Biochemist: The target is an archaeal ASCH domain-containing protein, possibly just one domain of it, and the binder is a nanobody.

Target: MKALSLKQPFAELILQGKKKIELRKWNTGFRGEFLIHASKIPNEKAMKEFGFDKLPCGFIVGKANLVSVKKYKNEEEHRKDKDKHLASSLWGDYGFILENAERISPIPARGSLGFWDFNLKK

Starting nanobody: EVQLVESGGGVVQPGGSLRLSCAASGFTFSDSNMYWYRQAAGIERELIATITRSDWIWYVDSVKGRFTISRDNSENTMYLQMNSLRAEDTGLYYCARSDDDPGGTLYWGQGTLVTVSS

This is the structural model for those sequences.
């Protein structure tokens, strides 16, 4: 099953339903359900800014559906969606539109780049 | 070399308490996420508690409110305080850490046996 790594608190913000768009500097043809992986090292500035003290890091923490990819043409288009991506154009021009975010019991895992393959236990 | 040595297991009556210890060496303990697993006879190992390098703590529902995980980075030791023990808590208790290698391999201790019976 595909997984995508994010730094906290952005994985938690997706699970809370506050972040609906993940920004990347790269496009993808992948669509469907993927595992949300919280990388081992959080974004400490964002943790403080969004008011989080402690969050799971180094775990798969949930799942979501990638339903479409939006390419932002300019800063104005990017800014219109700031309430959904919770970031800035510095994070990339490809917006991964997410739906059906769901929290799961944490699974220890090391992250990788891009969409990477995780074998859901056995 | 990585070593994890569990201790503190034993025989206890229902409702009793035990404190498990996991002495660690061979890695930077303060930078590691640490885990407690348990294995009842005929069942796969179950993750029951974790404490991360930043002291984020999680418990499986069956032990929440009864077990308390903690760590002491100055002693390279993780603990599991088990209160209000039940017969279904009987099993072999393992501490574990994940390495930083690709694949996320878990390293295990030898386990310490906990038996809850009258």
């Amino acid at each position: 099953m595909k997984a995508l790594s994010l730094k906290q608190p952005f994985a938690e913000l997706i699970l809370q339903g506050k972040k609906k768009i993940e920004l990347r500097k790269w496009n993808t043809g992948f669509r469907g359900e993927f595992l949300i992986h919280a990388s081992k090292i959080p974004n400490e500035k964002a943790m403080k800014e969004f008011g989080f003290d402690k969050l799971p890091c180094g775990f798969i923490v949930g799942k979501a559906n990638l339903v479409s990819v939006k390419k932002y043409k300019n800063e104005e288009e990017h800014r219109k969606d700031k309430d959904k991506h919770l970031a800035s154009s510095l994070w990339g021009d490809y917006g991964f539109i997410l739906e059906n975010a769901e929290r799961i019991s944490p699974i220890p895992a090391r992250g990788s780049l891009g969409f990477w393959d995780f074998n859901l236990k056995k | 070399e990585v070593q994890l040595v569990e201790s503190g297991g034993g025989v206890v009556q229902p409702g009793g308490s035990l404190r498990l210890s996991c002495a660690a060496s061979g890695f930077t303990f303060s930078d590691s996420n640490m885990y407690w697993y348990r294995q009842a006879a005929g069942i796969e190992r179950e993750l029951i508690a974790t404490i991360t390098r930043s002291d984020w703590i999680w418990y499986v529902d069956s032990v929440k409110g009864r077990f308390t995980i903690s760590r002491d980075n100055s002693e390279n030791t993780m603990y599991l305080q088990m209160n209000s023990l039940r017969a279904e808590d009987t099993g072999l208790y393992y501490c574990a850490r994940s390495d930083d290698d690709p694949g996320g391999t878990l390293y295990w201790g030898q386990g310490t046996l906990v038996t809850v019976s009258s």

What is the site like?

Structural biologist: It includes target Phe59, on a strand, and loops carrying Lys40, Lys54 to Cys57, Pro106, Pro108 and Arg110, so it mixes nonpolar surface with positive charge. Numbering runs sequentially along each chain and follows no antibody scheme. Every structure, gain, loss and neutral effect here is computed rather than measured.

Biochemist: Binder Trp56, in CDR2, rests against target Lys54, Leu55, Pro56, Phe59 and Pro106. Does W56F make the association less stable?

Structural biologist: Yes, it is predicted to be far less stable. No reliable pose emerges, so the new contacts are unknown. Phenylalanine's single ring may be too small for this broad patch.

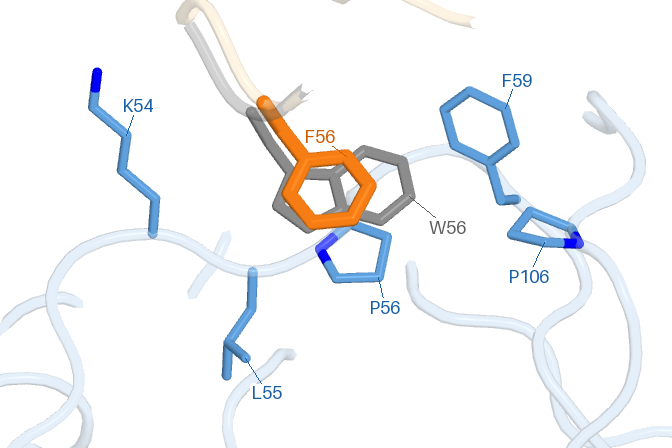
W56F is shown with the old side chain in gray, the new one in orange, and target Lys54, Leu55, Pro56, Phe59 and Pro106 in blue. These views use one predicted model apiece and draw its polar contacts as dashes; a bond that most other predictions lack is treated as absent in the text.

Biochemist: Does W56Y, on that same patch, strengthen the binder's hold?

Structural biologist: No, predicted binding gets much weaker, again with an uncertain pose. Tyrosine offers a ring and a hydrogen-bond donor, as tryptophan does, but presumably lacks the shape.

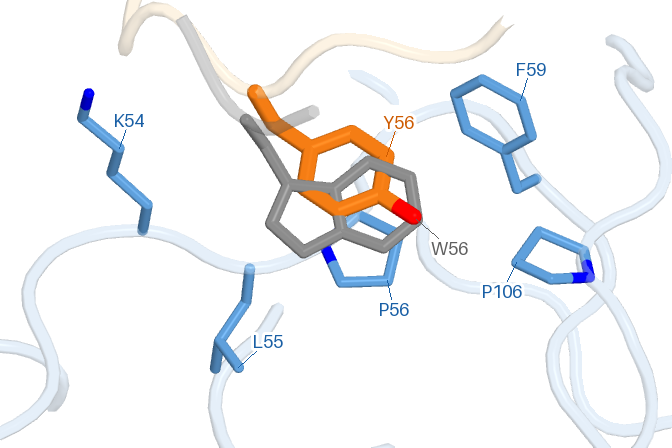
W56Y is shown with target Lys54, Leu55, Pro56, Phe59 and Pro106.

Biochemist: Binder Trp58, also in CDR2, lies against target Pro106. After W58I, does the nanobody bind more or less avidly?

Structural biologist: Far less avidly, the prediction suggests, and it cannot be placed with confidence. Aromatic faces stack well on proline rings, which a branched isoleucine probably cannot imitate.

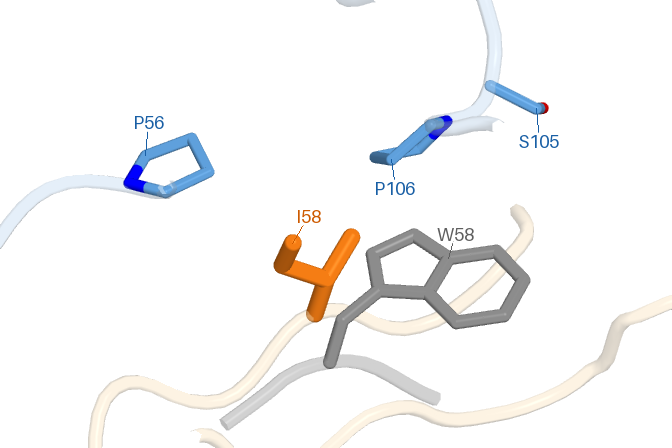
W58I is shown with target Pro56, Ser105 and Pro106.

Biochemist: Ser54 in CDR2 only grazes target Lys54. Is the S54L variant an improvement?

Structural biologist: No, modelled binding is neither better nor worse. The leucine meets target Pro42, while binder Asp55 and Asp100 settle against target Lys54 and Lys40, respectively. Those contacts bring no evident benefit, and the starting design remains the incumbent.

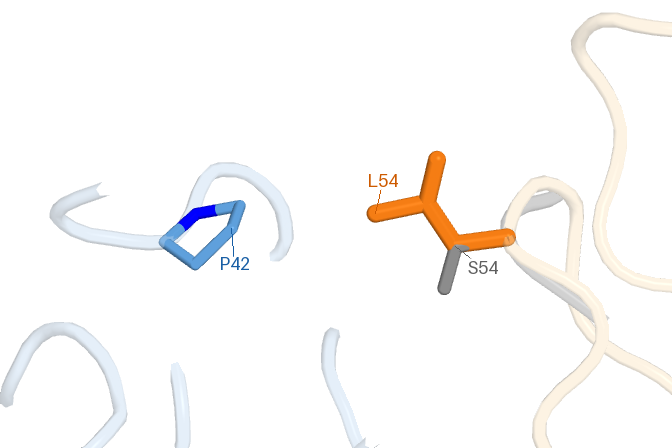
S54L is shown with target Pro42.

Biochemist: Asp99 in CDR3 makes no lasting contact with the target. Does D99G destabilize the association?

Structural biologist: No, the computed association becomes more stable, and this variant becomes the incumbent. The glycine only brushes target Arg110, but binder Asp100 gains a salt bridge to that arginine, and binder Pro102 gains a hydrogen bond from its backbone to that of target Gly111. Glycine's flexibility may let the loop position its neighbours better, though removing a charge could also matter.

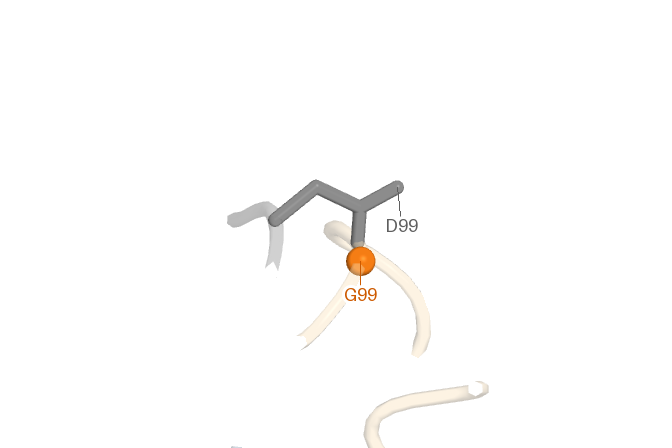
D99G is shown with no target residue close enough to draw.

Biochemist: With D99G carried forward, binder Ser54 still skims target Lys54. Does S54D strengthen the hold?

Structural biologist: No, predicted binding stays roughly where it was. The aspartate also only skims the lysine, so the opposite charges apparently never form a useful pair.

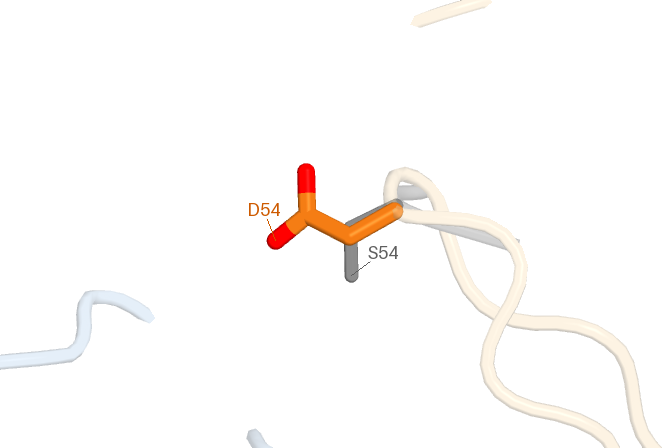
S54D is shown with no target residue near enough to include.

Biochemist: Pro102 in CDR3 touches target Ser112 and makes backbone-to-backbone hydrogen bonds with target Arg110 and Gly111. After P102K, is binding more or less avid?

Structural biologist: Apparently neither; it looks unchanged in the model. The lysine hardly reaches target Arg110, and binder Asp100 loses its salt bridge there. The contacts don't explain why those losses cost so little.

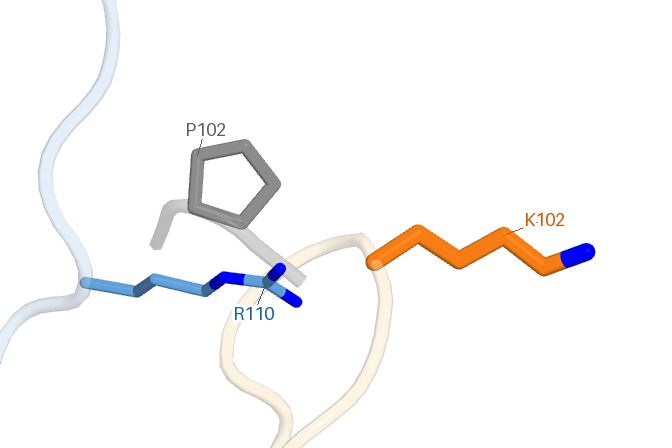
P102K is shown with target Arg110, the old binder laid onto the new pose.

Biochemist: Tyr35 in CDR1 sits against target Phe59 and Pro108. Does Y35V improve binding?

Structural biologist: No, it is a large predicted regression. Valine keeps no steady contact, probably because it is too short. Binder Trp56 also loses target Phe59, and binder Pro102 loses its bond to target Gly111. A new contact between binder Trp58 and target Ser105 doesn't compensate.

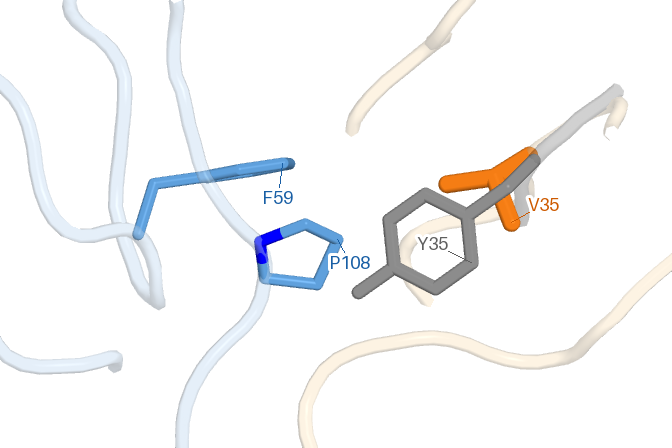
Y35V is shown with target Phe59 and Pro108.

Biochemist: In the incumbent, binder Trp56 covers target Lys54, Leu55, Pro56 and Phe59. Does W56Y make the association less stable with D99G present?

Structural biologist: Yes, far less stable by prediction, with no dependable pose. The altered CDR3 seems unable to make up for the smaller ring in CDR2.

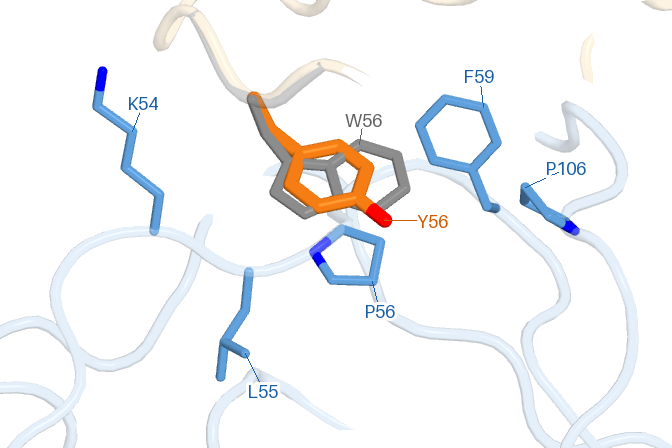
W56Y is laid onto the earlier design's pose beside target Lys54, Leu55, Pro56, Phe59 and Pro106.

Biochemist: W56M gives that patch a flexible, nonpolar side chain. Does it tighten the hold?

Structural biologist: No, binding is expected to weaken greatly, and the placement is unresolved. Methionine can adapt to a surface, but probably cannot replace a broad, rigid face.

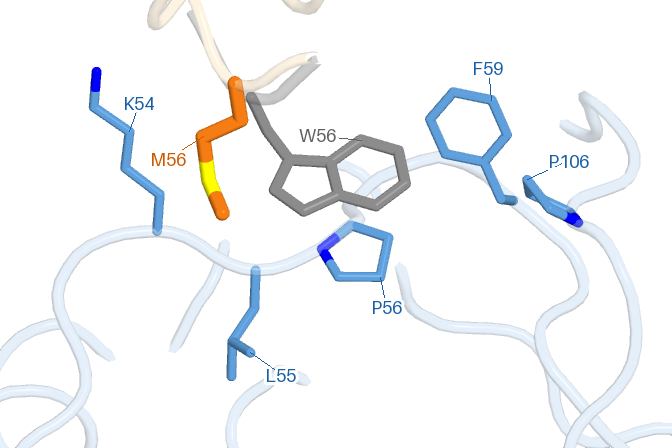
W56M is laid onto the earlier design's pose beside target Lys54, Leu55, Pro56, Phe59 and Pro106.

Biochemist: And with W56F replacing that tryptophan in the incumbent, is binding more or less avid?

Structural biologist: Much less avid in the prediction, as it is on the starting design. No trustworthy pose appears, which again suggests that aromatic character alone is insufficient.

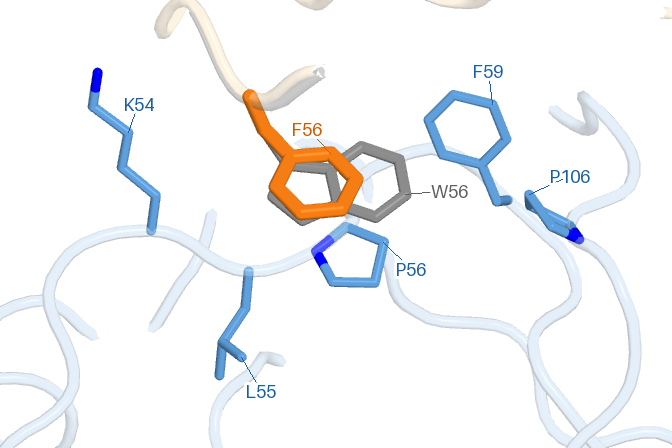
W56F is laid onto the earlier design's pose beside target Lys54, Leu55, Pro56, Phe59 and Pro106.

Biochemist: Binder Pro102 lies along target Arg110, Gly111 and Ser112. Does the P102S variant represent an improvement?

Structural biologist: No, computed binding is about the same. Serine makes no persistent contact. Binder Asp100 switches its salt bridge from target Arg110 to Lys40, binder Asp31 and Arg53 let go of that lysine, and binder Trp58 picks up target Ser105. The loop may have alternative arrangements of similar worth.

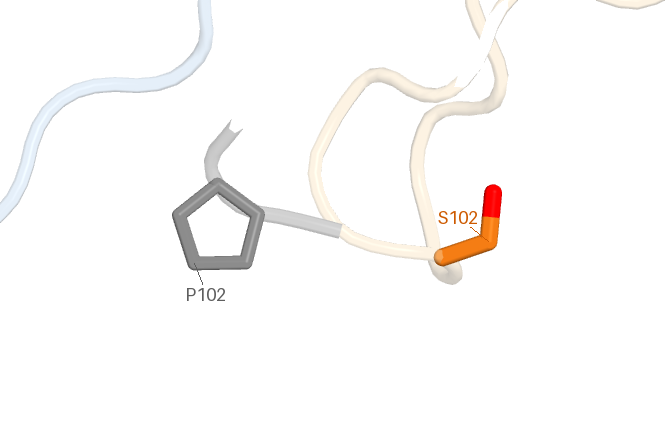
P102S is shown with the old binder laid onto the new pose and no target residue close enough to draw.

Biochemist: The incumbent's Asp100, in CDR3, forms a salt bridge with target Arg110. Does D100W make the association less stable?

Structural biologist: Yes, predicted stability falls sharply, and no pose is convincing. Losing a negative charge near the target's basic residues could be responsible, as could the added bulk; this edit doesn't separate the two.

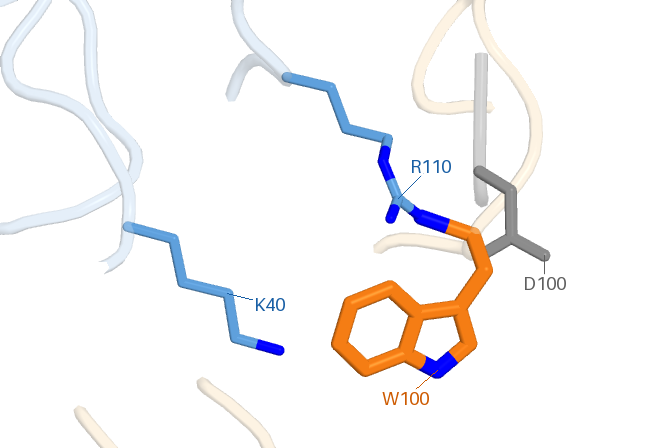
D100W is shown with target Lys40 and Arg110.

Biochemist: Back at binder Trp56, over target Lys54, Leu55, Pro56 and Phe59, does W56L strengthen the hold?

Structural biologist: No, modelled binding gets far weaker, without a settled pose. Leucine is hydrophobic, but likely covers too little of the patch.

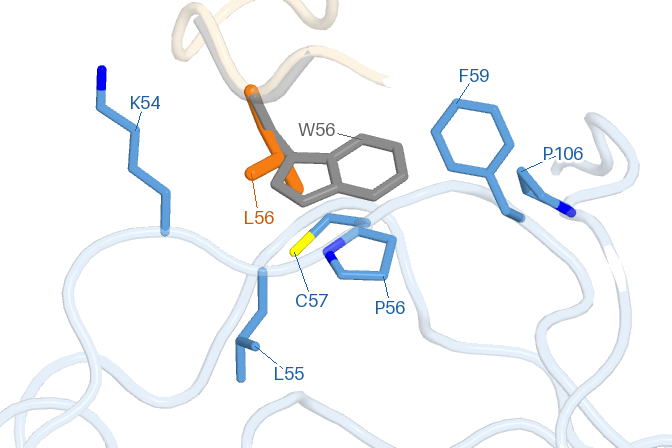
W56L is laid onto the earlier design's pose beside target Lys54 to Cys57, Phe59 and Pro106.

Biochemist: After W56V at the same spot, does the nanobody bind more or less avidly?

Structural biologist: Far less avidly, by prediction. The geometry is too uncertain to assign contacts, but valine is shorter still and presumably leaves much of the tryptophan's space empty.

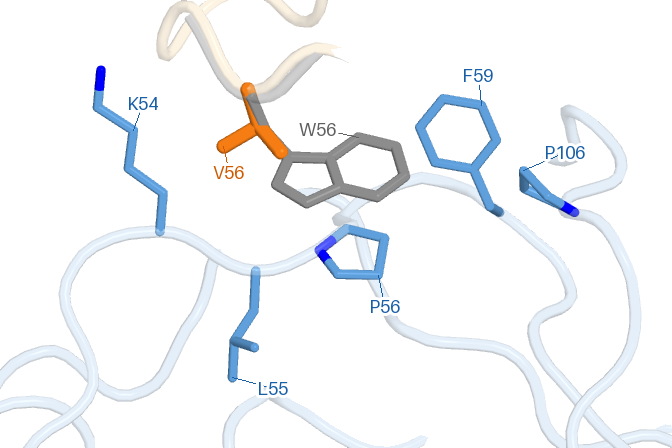
W56V is laid onto the earlier design's pose beside target Lys54, Leu55, Pro56, Phe59 and Pro106.

Biochemist: Is W56I an improvement over tryptophan on that surface?

Structural biologist: No, it is a severe computed regression, also lacking a reliable pose. Since smaller aromatic and aliphatic replacements fare alike, I infer that the patch needs both the size and the flatness of tryptophan's indole.

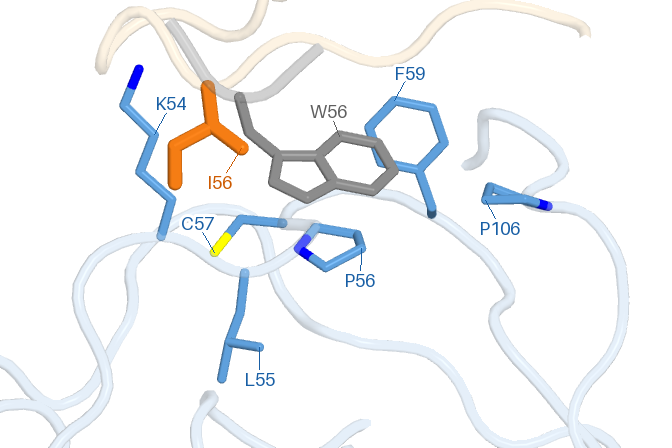
W56I is shown with target Lys54 to Cys57, Phe59 and Pro106.

Biochemist: Next door in CDR2, Asp55 has only glancing contact with target Lys54. Does D55Q destabilize the association?

Structural biologist: No, predicted stability is about the same. The glutamine makes a hydrogen bond with that lysine involving backbone, but the charge at this position seems to matter little. The incumbent still carries D99G alone.

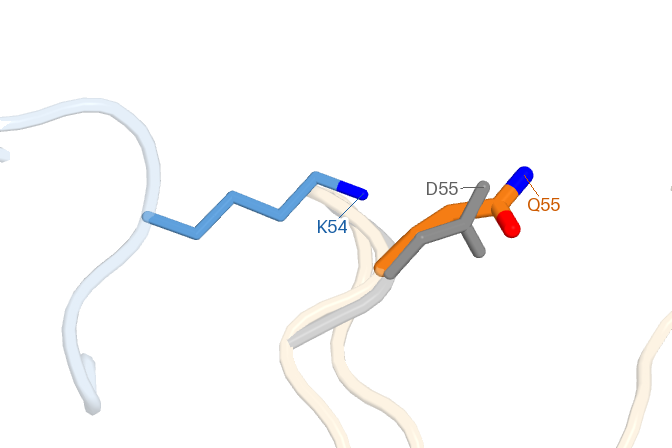
D55Q is shown with target Lys54.

Biochemist: Ser98 in CDR3 just brushes target Pro108. Does S98L strengthen the binder's hold?

Structural biologist: Yes, it greatly strengthens predicted binding, and this variant becomes the incumbent. Leucine nestles against target Pro108, Ala109 and Arg110 and makes a backbone hydrogen bond with the arginine. Binder Gly103 also pairs its backbone with that arginine's, although binder Arg53 leaves target Lys40 and binder Pro102 loses its bond to target Gly111. The larger side chain probably buries nonpolar surface that serine leaves open, steadying CDR3 along the target loop.

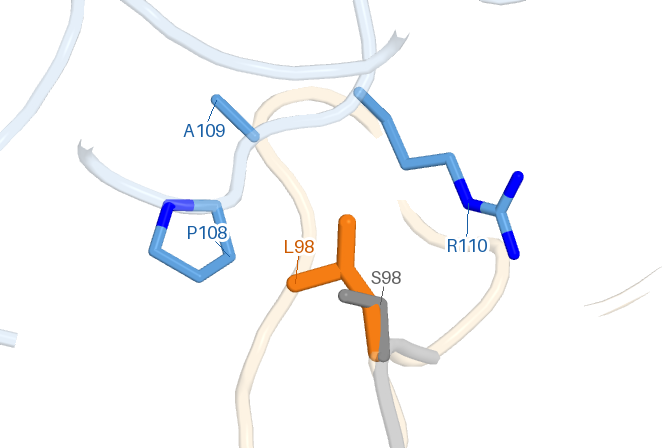
S98L is shown with target Pro108, Ala109 and Arg110.

Biochemist: Binder Leu98 now spans target Pro108, Ala109 and Arg110. After L98V, is binding more or less avid?

Structural biologist: Less avid, the model suggests. Valine keeps only target Pro108, and binder positions 98 and 99 both lose their backbone hydrogen bonds to target Arg110, while framework Leu47 gains contact with target Pro108. Valine is nonpolar too, so reach seems to be what it lacks.

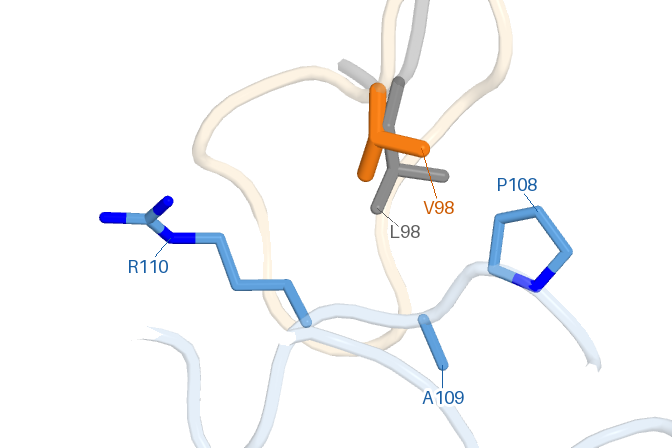
L98V is shown with target Pro108, Ala109 and Arg110.

Biochemist: Which design comes out best overall?

Structural biologist: The D99G/S98L variant, which is predicted to bind far better than the start and has a confidently modelled interface.

Its sequence is: EVQLVESGGGVVQPGGSLRLSCAASGFTFSDSNMYWYRQAAGIERELIATITRSDWIWYVDSVKGRFTISRDNSENTMYLQMNSLRAEDTGLYYCARLGDDPGGTLYWGQGTLVTVSS

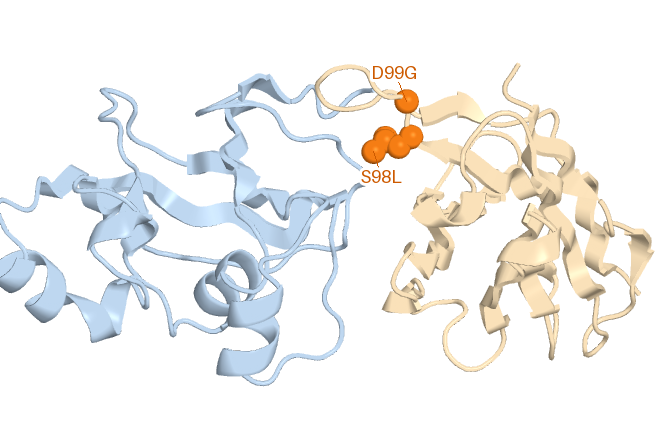
The whole final complex is shown with the target in pale blue, the binder in pale orange and the D99G/S98L positions as orange spheres.

Biochemist: So what does this target want from a binder?

Structural biologist: The predictions favor large aromatic side chains over its nonpolar surface: binder Trp56 across target Lys54 to Pro56 and Phe59, binder Tyr35 against target Phe59 and Pro108, and binder Trp58 on target Pro106. Binder Thr50 and Thr52 also touch target Phe59, and binder Asn33 hydrogen-bonds to the backbone of target Cys57, though no variant tests them.

In CDR3, they favor a nonpolar side chain with leucine's reach at 98, glycine at 99 and a negative aspartate at 100, so that the loop engages target Arg110 through packing, backbone hydrogen bonds and a salt bridge. Binder positions 54, 55 and 102 tolerate the replacements tried, without predicted gain. The changes to avoid, by these predictions, are shrinking the aromatics, shortening binder Leu98 and trading binder Asp100 for a bulky, uncharged ring.